# Reading an antibody interface around an exposed arginine

## The site and the starting antibody

The most distinctive feature of this site is an arginine near the end of a target helix, with a tyrosine just before it in the sequence. It offers a binder both a positive charge and a flat surface to stack against, and acidic, polar and greasy residues lie close by. The target is a thermonuclease family protein from a Gammaproteobacteria bacterium, and the binder is an antibody Fv, made of a heavy-chain and a light-chain variable domain. Every structure and every verdict on binding given here was computed from a modelled interface; none was measured.

Target sequence: MCTVAGHLPGRVVRVLDGDRIVIDQRGVQTQVALAGIDAPELNQPWGQTAAAELYRTLGGAFVVVETATGNRNGVYGRIVFESRDIALDLLRLGLAWSTEPRDPGDARPHPYNVAEESARAARRGLWSDPTPIPPWEWRRHGPDAAD

Starting antibody: VH: EVQLVQSGAEVKKPGASVKVSCKASGYTFTDGLDYWVRQAPGQGLEWIGEIFPEFGSTNFNEKFKSRATLTVDTSTSTAYLELSSLRSEDTAVYYCARENYKGYWGQGTLVTVSS VL: DIQMTQSPSSLSASVGDRVTITCKASQNVMNRLAWFQQKPGKAPKGLIYSATSLLSGVPSRFSGSGSGTDFTLTISSLQPEDFATYYCQQYLIGTATFGQGTKVEIK

Computed backbone of the complex, before any changes:
Amino acid sequence: MCTVAGHLPGRVVRVLDGDRIVIDQRGVQTQVALAGIDAPELNQPWGQTAAAELYRTLGGAFVVVETATGNRNGVYGRIVFESRDIALDLLRLGLAWSTEPRDPGDARPHPYNVAEESARAARRGLWSDPTPIPPWEWRRHGPDAAD
Amino acid sequence: EVQLVQSGAEVKKPGASVKVSCKASGYTFTDGLDYWVRQAPGQGLEWIGEIFPEFGSTNFNEKFKSRATLTVDTSTSTAYLELSSLRSEDTAVYYCARENYKGYWGQGTLVTVSS
Amino acid sequence: DIQMTQSPSSLSASVGDRVTITCKASQNVMNRLAWFQQKPGKAPKGLIYSATSLLSGVPSRFSGSGSGTDFTLTISSLQPEDFATYYCQQYLIGTATFGQGTKVEIK
Repeated sequence: MCTVAGHLPGRVVRVLDGDRIVIDQRGVQTQVALAGIDAPELNQPWGQTAAAELYRTLGGAFVVVETATGNRNGVYGRIVFESRDIALDLLRLGLAWSTEPRDPGDARPHPYNVAEESARAARRGLWSDPTPIPPWEWRRHGPDAAD
Repeated sequence: EVQLVQSGAEVKKPGASVKVSCKASGYTFTDGLDYWVRQAPGQGLEWIGEIFPEFGSTNFNEKFKSRATLTVDTSTSTAYLELSSLRSEDTAVYYCARENYKGYWGQGTLVTVSS
Repeated sequence: DIQMTQSPSSLSASVGDRVTITCKASQNVMNRLAWFQQKPGKAPKGLIYSATSLLSGVPSRFSGSGSGTDFTLTISSLQPEDFATYYCQQYLIGTATFGQGTKVEIK
């Protein structure tokens, strides 16, 4: 579980993809990535659906991002909006992978890992594809891969 | 006061196409998910599809996927539904709605398909 | 491909009655369930999102409950303006499906 180091308030003014938004606080815009998940890239299968879902939930909303210590160019954070952890919701819908560590002997796995497994079992979202390509593999071999 | 104003009633023959417009007014924020619903006479609501205009992506009820086209003109804040190869069972009132402005629906557009 | 089944198809009730309408999904839709009200000749009006969250401006006599596959809309004390047709809608991901509707009529 990440330790929250700060709180970054702002209004969501853009959704960049399924796990990144831009918030505006008094004219200063900050890009925020949802911590603990990796959503499909925008040009990847399910990527536009994930972005649309994030926009449906947070577009125009005022949020407070729970941040770890980081720099001003990019922050990773957790967003709870209307009493719901947004990253957790995306995982349950099958619109992201958990990036939380998995301990093989852990009797209490991280809630994000549990949510991903629930979506896999239900074949929900991206898990309806029997061999979905994770975004870190997509970035290495997809249309935008470096030559 | 947000309004969604749809184009007027249409009468079409089987095999024709129809294009229904939905113009947003009364606010400055026009981005959002646009979706379309229809209701045949005496029947319930049927979801047609949605468009996410920022990315141009669409989702459709499979029933309509081959015949429906959704577009948005952001410069005029207008969404469009085009339905081709019309049949008599396409006779319905067609509604537009905007997800990000919960509860905002157009007034409906009656499309009648008769020979 | 998720089907939504409402019960009952219609009901008759008096002003002041408690009215309960149920909605069953053919598969787990989590809490991604909405309720709408429609009066004749009018566009639908949203009542509830996320199974239980009341939209702004909707009277508190309306409430929603349930998750997964079984959902309920309750009107605690029916008012004259509540005679209408009510629809549930699943919006799990990618697509949406309405129930067939429940007509609430004056007794």

Numbering runs sequentially along each chain. The arginine is target Arg56, and its neighbor is target Tyr55. In the starting model, heavy-chain Glu50 formed a salt bridge with Arg56, while heavy-chain Leu33 and Glu99 packed against it. Heavy-chain Phe52 and Phe55 covered the helix around target Ala51. On the other side, light-chain Arg32 paired with target Glu53, and light-chain Leu92 and Ile93 rested on target Leu93. Each mutant below is compared with the running best, which at first was this starting antibody.

## Heavy-chain loops at the two ends of the helix

The first mutation was heavy-chain p.Tyr101Arg, in the third heavy-chain loop. Computationally, the binder carrying it bound favorably compared with the running best, and it became the new running best. Tyr101 had made no lasting contact with the target. Arg101 reached the end of the helix, where its side chain hydrogen-bonded to the backbone of target Arg56, Thr57 and Gly59. Phe52 lost its packing on Ala51, and light-chain Arg32 lost its packing on Leu93. The likely reason for the gain is that a long, polar side chain could satisfy backbone groups that the tyrosine had left alone.

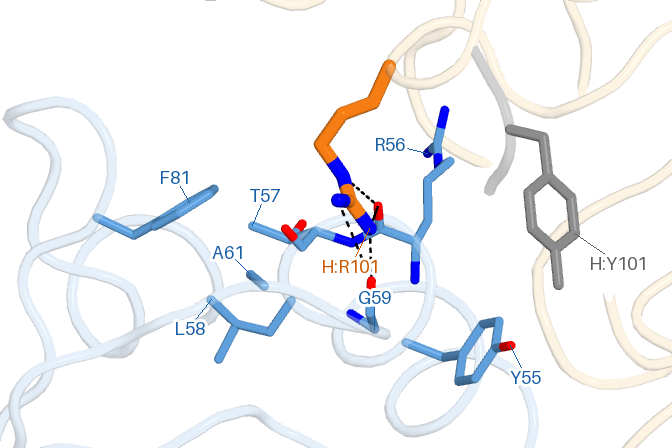
Heavy-chain p.Tyr101Arg near target Arg56, Thr57 and Gly59, with the old side chain in gray, the new one in orange and target residues in blue. Each close-up shows one of several predicted models, with close polar atoms joined by dashes; a bond that most other predictions lack is treated as absent in the text.

Next came heavy-chain p.Ser57Leu, in the second heavy-chain loop. One would expect this variant to bind the target more tightly than the running best, and it was carried forward. Ser57 had made only slight contact with target Gln48, whereas Leu57 packed firmly against it. The backbone of heavy-chain Phe55 also gained a hydrogen bond to Gln48, while light-chain Leu92 let go of Leu93. The larger, greasier side chain probably helped by covering more of the helix surface.

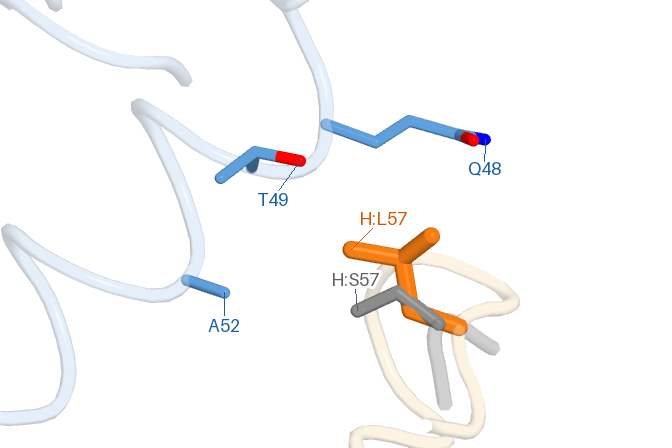
Heavy-chain p.Ser57Leu beside target Gln48, Thr49 and Ala52.

## Light-chain side chains over the arginines and Leu93

Attention then moved to the third light-chain loop, with light-chain p.Ile93Met. Against the target, this mutant was predicted to perform worse than the running best, and it was not kept. Ile93 had packed on target Leu93. Met93 kept that contact, added packing on target Trp46 and Leu95, and made a backbone hydrogen bond to Glu53. Light-chain Arg32 ended up near the like-charged Arg84 instead of Arg56. On paper the mutant had gained contacts, so the contacts do not explain its decline.

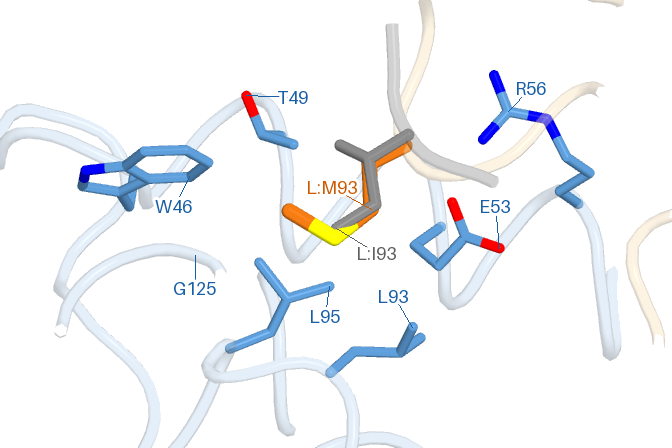
Light-chain p.Ile93Met near target Trp46, Glu53 and Leu93.

In the same loop, light-chain p.Tyr91Met followed. The binder bearing it was predicted to engage the target far less tightly than the running best did, and it was dropped. Tyr91 had packed on target Arg56; Met91 made no lasting contact with the target at all. Heavy-chain Phe52 also lost its packing on Tyr55. A plausible reading is that Arg56 was left without the flat aromatic partner that tyrosine had supplied.

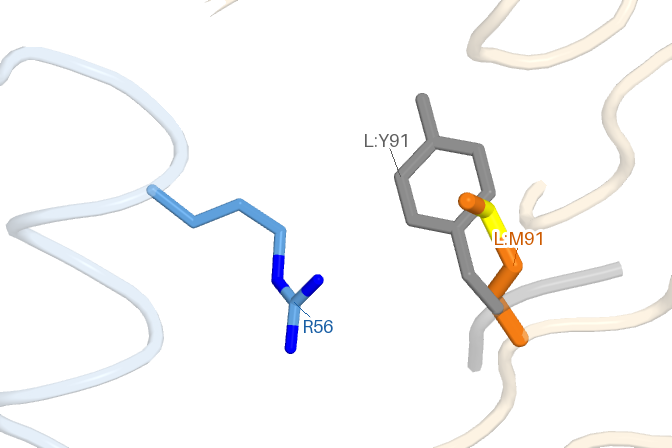
Light-chain p.Tyr91Met beside target Arg56.

Light-chain p.Met30Ile changed the first light-chain loop. Computationally, this binder bound comparably to the running best, which stayed in place. Met30 had packed on target Arg92, Leu93 and Arg124. The shorter Ile30 held on to the two arginines but gave up Leu93, and elsewhere heavy-chain Glu54 lost its salt bridge with target Arg14. Both side chains are greasy, which may be why the swap mattered so little.

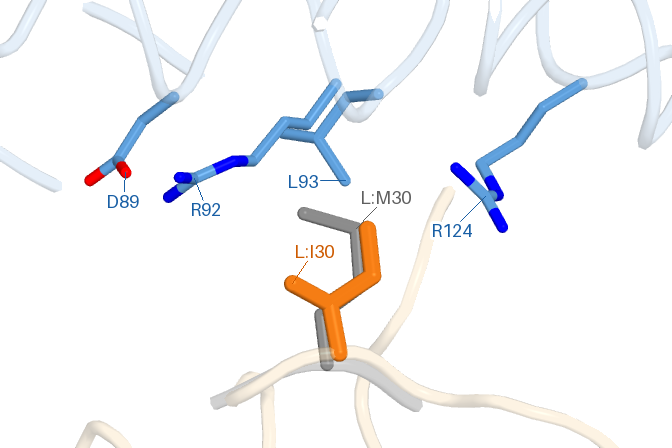
Light-chain p.Met30Ile near target Arg92, Leu93 and Arg124.

## The second heavy-chain loop on the helix

Two neighboring aromatics changed together in the next mutant: heavy-chain p.Phe52Trp and p.Phe55Leu. One would expect this variant to bind the target much more weakly than the running best, and it was rejected. Trp52 kept the packing of Phe52 on target Ala52 and Tyr55. Phe55 had packed on Val15, Ala51, Ala52 and Tyr55, with its backbone hydrogen-bonded to Gln48; Leu55 touched only the two alanines. The lost contacts pointed to position 55, probably because leucine is smaller and not aromatic, but the pair alone could not settle which mutation was to blame.

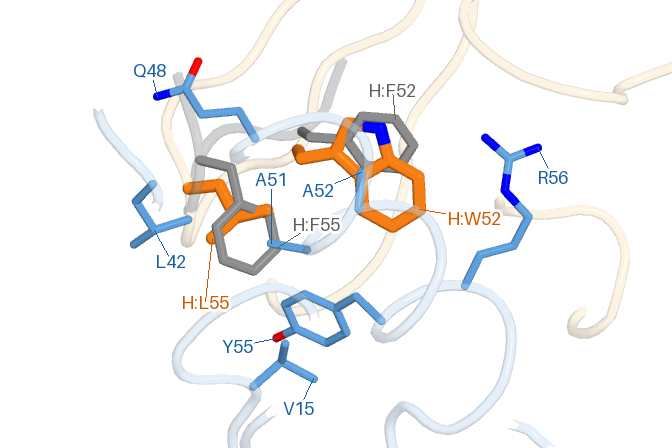
Heavy-chain p.Phe52Trp and p.Phe55Leu near target Val15, Ala51, Ala52 and Tyr55.

Heavy-chain p.Phe55Pro then tested that position by itself. Against the target, it was predicted to perform far worse than the running best, which again stayed unchanged. Phe55 had been making the same broad set of contacts. With Pro55 the modelling gave no placement reliable enough to interpret, so no replacement contacts can be described. Proline lacks the aromatic ring and restricts the backbone, and either property could have hurt here.

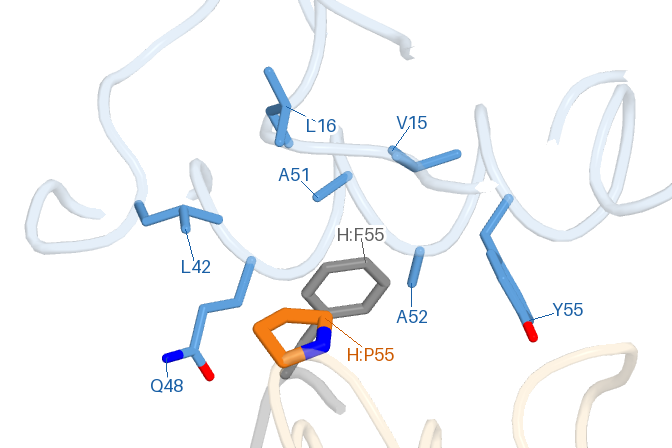
Heavy-chain p.Phe55Pro near target Val15, Gln48, Ala51 and Tyr55.

The following mutant joined heavy-chain p.Leu57Gly to light-chain p.Tyr91Lys. It was predicted to engage the target less tightly than the running best did, and it was not adopted. Leu57 had packed on Gln48, while Gly57 scarcely made contact. Tyr91 had packed on Arg56, while Lys91 placed a second positive charge near it. Phe55 also lost its packing on Val15 and its backbone hydrogen bond to Gln48, and Phe52 lost Tyr55. A missing side chain and a repulsive charge could each have contributed, but the pair does not separate them.

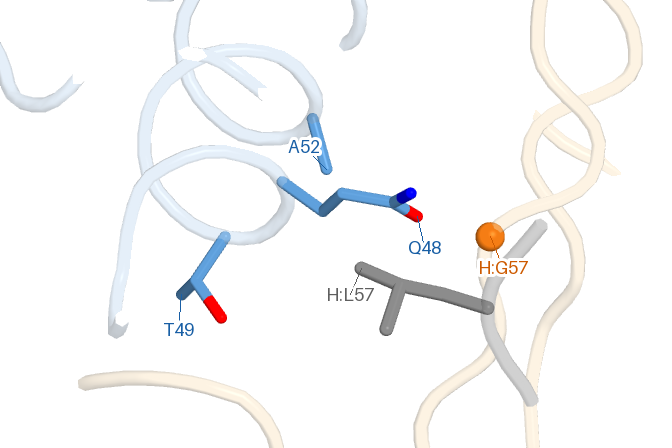
Heavy-chain p.Leu57Gly beside target Gln48, Thr49 and Ala52.

## The first heavy-chain loop against Tyr55 and Arg56

Heavy-chain p.Thr30Phe and p.Leu33Tyr were made together in the first heavy-chain loop. Computationally, the binder carrying both bound comparably to the running best, and it was not carried forward. Thr30 had made only slight contact with Tyr55; at Phe30 the backbone formed a hydrogen bond to it. Leu33 had packed on Arg56, and Tyr33 kept that packing and added a hydrogen bond. Light-chain Tyr91, however, lost its own packing on Arg56, which may have offset the new contacts.

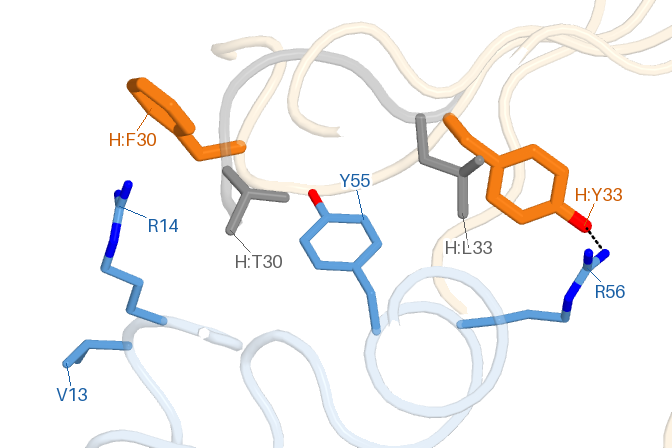
Heavy-chain p.Thr30Phe and p.Leu33Tyr near target Tyr55 and Arg56.

Another pair followed, heavy-chain p.Leu33Phe with p.Asn100Leu. One would expect this variant to bind the target more tightly than the running best, and it took over that role. Leu33 had packed on Arg56, and Phe33 packed on both Tyr55 and Arg56. Position 100, in the third loop, had no lasting target contact either before or after. Heavy-chain Glu99 gained a hydrogen bond to Tyr55 and packed on it, and the backbone of heavy-chain Gly56 bonded to Gln48. The broader aromatic contact at position 33 may have helped, but the pair left the credit unassigned.

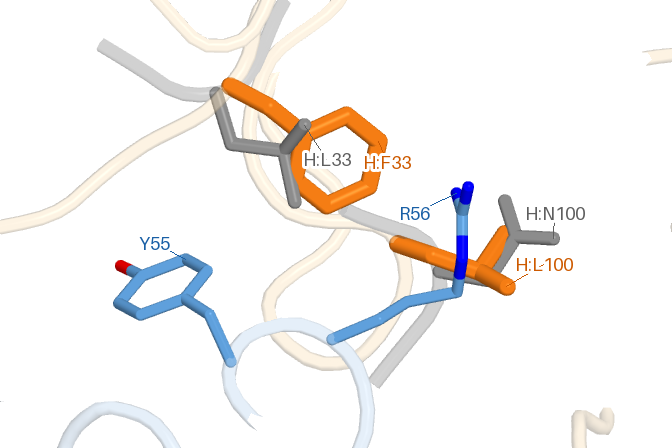
Heavy-chain p.Leu33Phe and p.Asn100Leu near target Tyr55 and Arg56.

Heavy-chain p.Phe33Leu then reversed one half of that pair while leaving Leu100 in place. Against the target, it was predicted to perform on par with the running best, which was retained. Phe33 had packed on Tyr55 and Arg56, and Leu33 met them only loosely. The backbone of heavy-chain Asp31 lost its hydrogen bond to Tyr55, while light-chain Arg32 gained a salt bridge with target Asp89. That new salt bridge may have made up for the looser packing. Phe33 alone therefore did not account for the earlier gain, and Leu100 was never tested by itself.

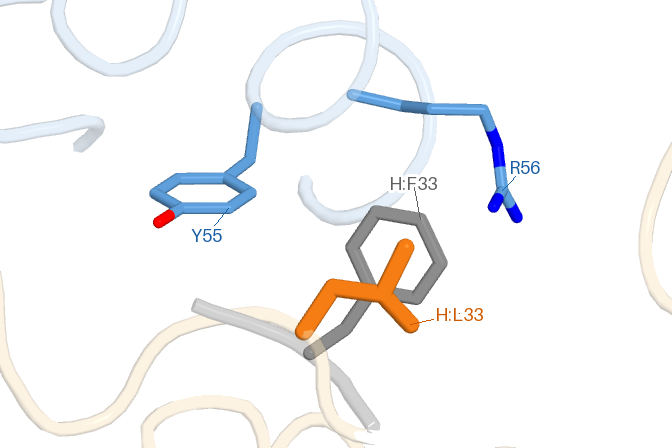
Heavy-chain p.Phe33Leu near target Tyr55 and Arg56.

## Phe55 and the outer contacts

Heavy-chain p.Phe55Leu returned, this time without a change at position 52. The binder bearing it was predicted to engage the target far less tightly than the running best did, and it was discarded. Leu55 kept the backbone hydrogen bond to Gln48 and the packing on Ala51 and Ala52, but not the packing on Val15 and Tyr55. Phe33 also lost Tyr55, and Gly56 lost its hydrogen bond to Gln48. This isolated the leucine as harmful, most likely because it could not fill the space of the phenylalanine ring.

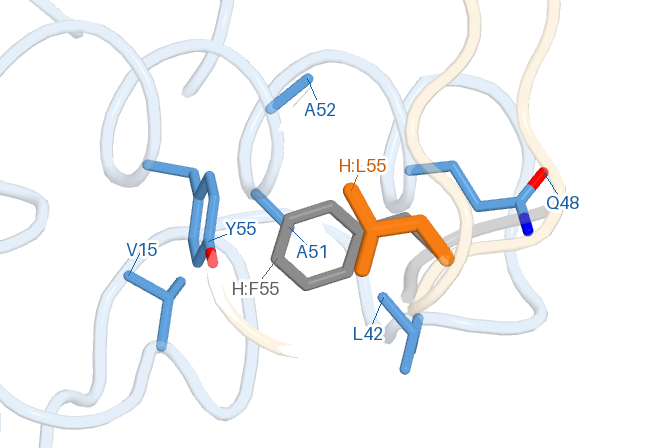
Heavy-chain p.Phe55Leu near target Val15, Gln48, Ala51 and Tyr55.

Light-chain p.Ser53Thr lay in the second light-chain loop. Computationally, this binder bound comparably to the running best, which was left as it was. Ser53 had hydrogen-bonded to target Glu82, whereas Thr53 only grazed it. Light-chain Ile93 gained packing on Arg124. The single hydrogen bond to Glu82 probably carried little weight.

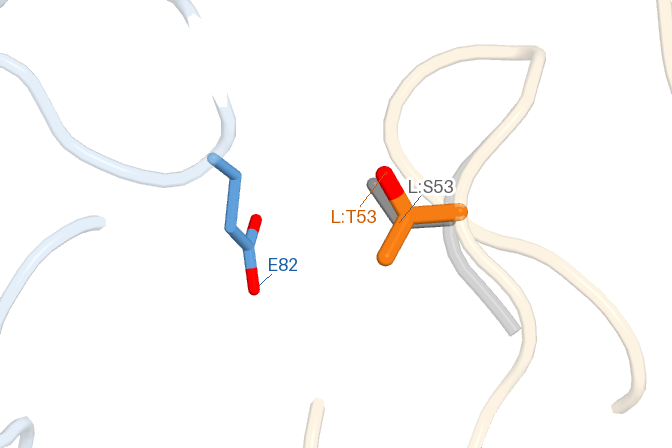
Light-chain p.Ser53Thr beside target Glu82.

Heavy-chain p.Arg101Gln was combined with light-chain p.Met30Ile. One would expect this variant to bind the target more weakly than the running best, and it was not kept. Arg101 had hydrogen-bonded to the backbone of Arg56, Thr57 and Gly59; Gln101 had only faint contact with Arg56, Thr57 and Phe81. Ile30 again gave up Leu93. Leu57 and Glu99 also lost packing, on Gln48 and Tyr55 respectively. Since p.Met30Ile had made little difference alone, the shorter, uncharged glutamine is the likelier cause, though the two were not separated in this background.

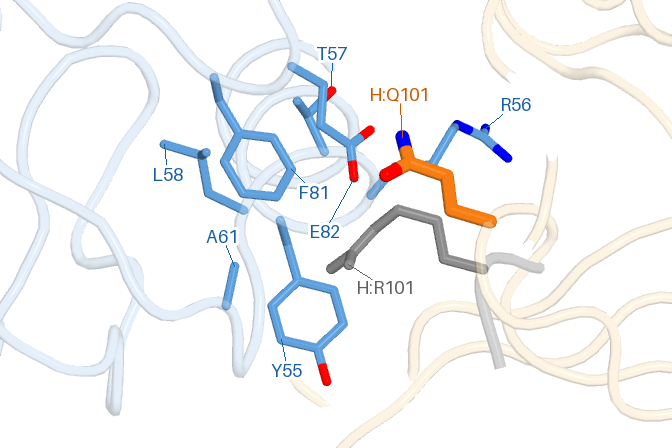
Heavy-chain p.Arg101Gln near target Arg56, Thr57 and Phe81.

Light-chain p.Asn31Ser was next. Against the target, it was predicted to perform on par with the running best, and nothing was carried forward. Asn31 had hydrogen-bonded to target Arg84 and packed on it. Ser31 kept the hydrogen bond but not the packing, while Ile93 gained contact with Glu53. Keeping a polar group at this position was apparently enough.

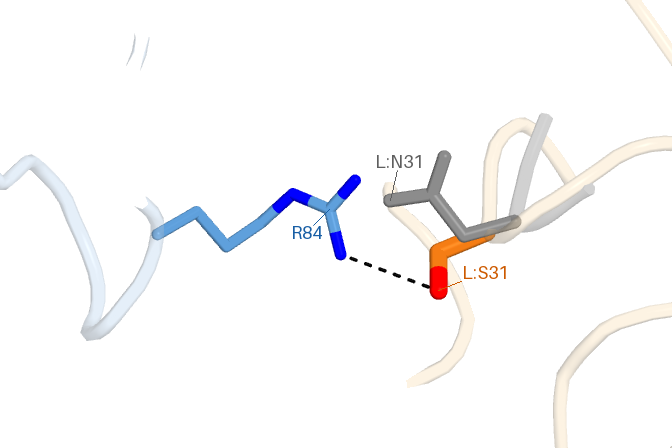
Light-chain p.Asn31Ser beside target Arg84.

Light-chain p.Tyr91Phe removed only a hydroxyl group. The mutant was predicted to engage the target less tightly than the running best did, and it was set aside. Phe91 still packed on Arg56, as Tyr91 had. Away from the mutation, Gly56 lost its hydrogen bond to Gln48 and Glu99 lost its packing on Tyr55. The hydroxyl seems to have mattered, but the direct contacts do not show how.

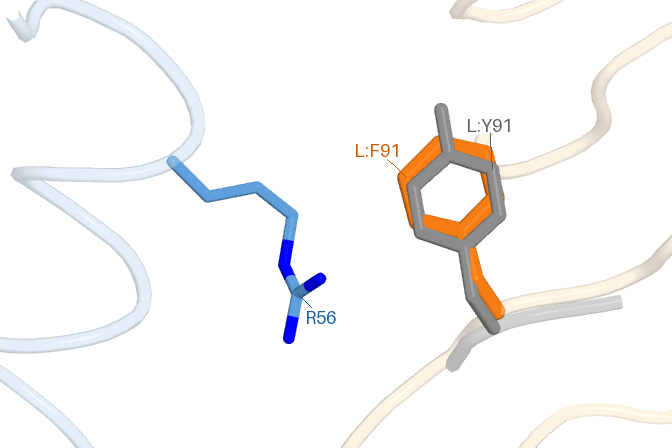
Light-chain p.Tyr91Phe beside target Arg56.

The last mutant paired heavy-chain p.Asp31Tyr with p.Glu54Ile. Computationally, it bound comparably to the running best, which stood. The backbone of Asp31 had hydrogen-bonded to Tyr55; Tyr31 instead packed on Tyr55, and its side chain hydrogen-bonded to the backbone of Val15. Glu54 had formed a salt bridge with Arg14, and Ile54 made no lasting contact. The new tyrosine contacts may have paid for the lost salt bridge.

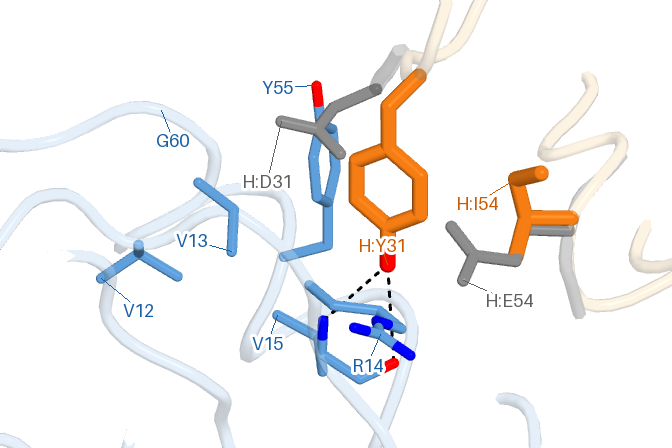
Heavy-chain p.Asp31Tyr and p.Glu54Ile near target Arg14, Val15 and Tyr55.

## The final antibody

The overall best was the mutant that introduced Phe33 and Leu100, built on Arg101 and Leu57. All four changes are in the heavy chain, and together they were predicted to bind far better than the starting antibody.

Final antibody: VH: EVQLVQSGAEVKKPGASVKVSCKASGYTFTDGFDYWVRQAPGQGLEWIGEIFPEFGLTNFNEKFKSRATLTVDTSTSTAYLELSSLRSEDTAVYYCARELRKGYWGQGTLVTVSS VL: DIQMTQSPSSLSASVGDRVTITCKASQNVMNRLAWFQQKPGKAPKGLIYSATSLLSGVPSRFSGSGSGTDFTLTISSLQPEDFATYYCQQYLIGTATFGQGTKVEIK

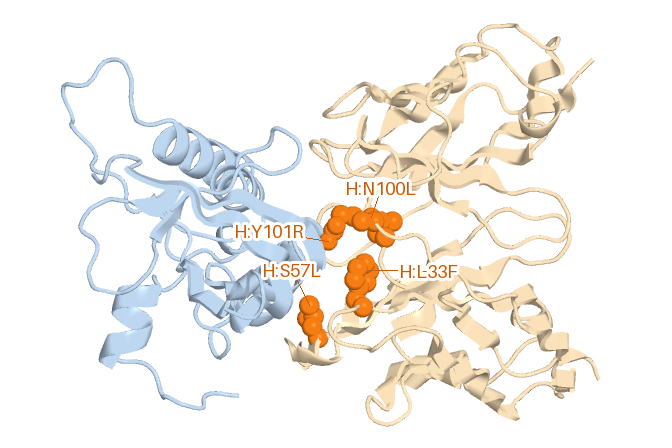
The whole final complex, with the target in pale blue, the binder in pale orange and the side chains that differ from the start as orange spheres.

## What this target wants from a binder

The predictions favor a binder that grips the helix from Gln48 to Arg56 and also engages the backbone just beyond it. Heavy-chain position 55 looked the most demanding: it wanted phenylalanine, and both leucine and proline were predicted to cost a great deal. Light-chain position 91 wanted tyrosine against Arg56. Methionine was much worse and phenylalanine worse, so both the ring and the hydroxyl appeared to count.

At heavy-chain position 101, arginine was favored for its hydrogen bonds to the target backbone; glutamine looked poorer, though only in a pair. At heavy-chain position 57, leucine was favored over serine, and glycine appeared in a weaker pair. Light-chain position 93 favored isoleucine over methionine, for reasons the contacts leave open. Heavy-chain Glu50, which paired with Arg56, was never varied, but an acidic side chain suits that spot.

Other positions were more forgiving. Light-chain positions 30, 31 and 53 accepted close relatives, and heavy-chain position 33 accepted leucine or phenylalanine once Leu100 was present. The benefit of Leu100 itself remains unproven. The salt bridge from heavy-chain Glu54 to Arg14 seemed dispensable, at least when Tyr31 was introduced alongside its loss.

The predictions advise against shrinking the aromatic at heavy-chain position 55 or replacing the tyrosine at light-chain position 91. Extra positive charge beside Arg56 also looks unwise, although lysine was tried there only in a pair. Finally, more contacts did not always mean better predicted binding, as light-chain Met93 showed.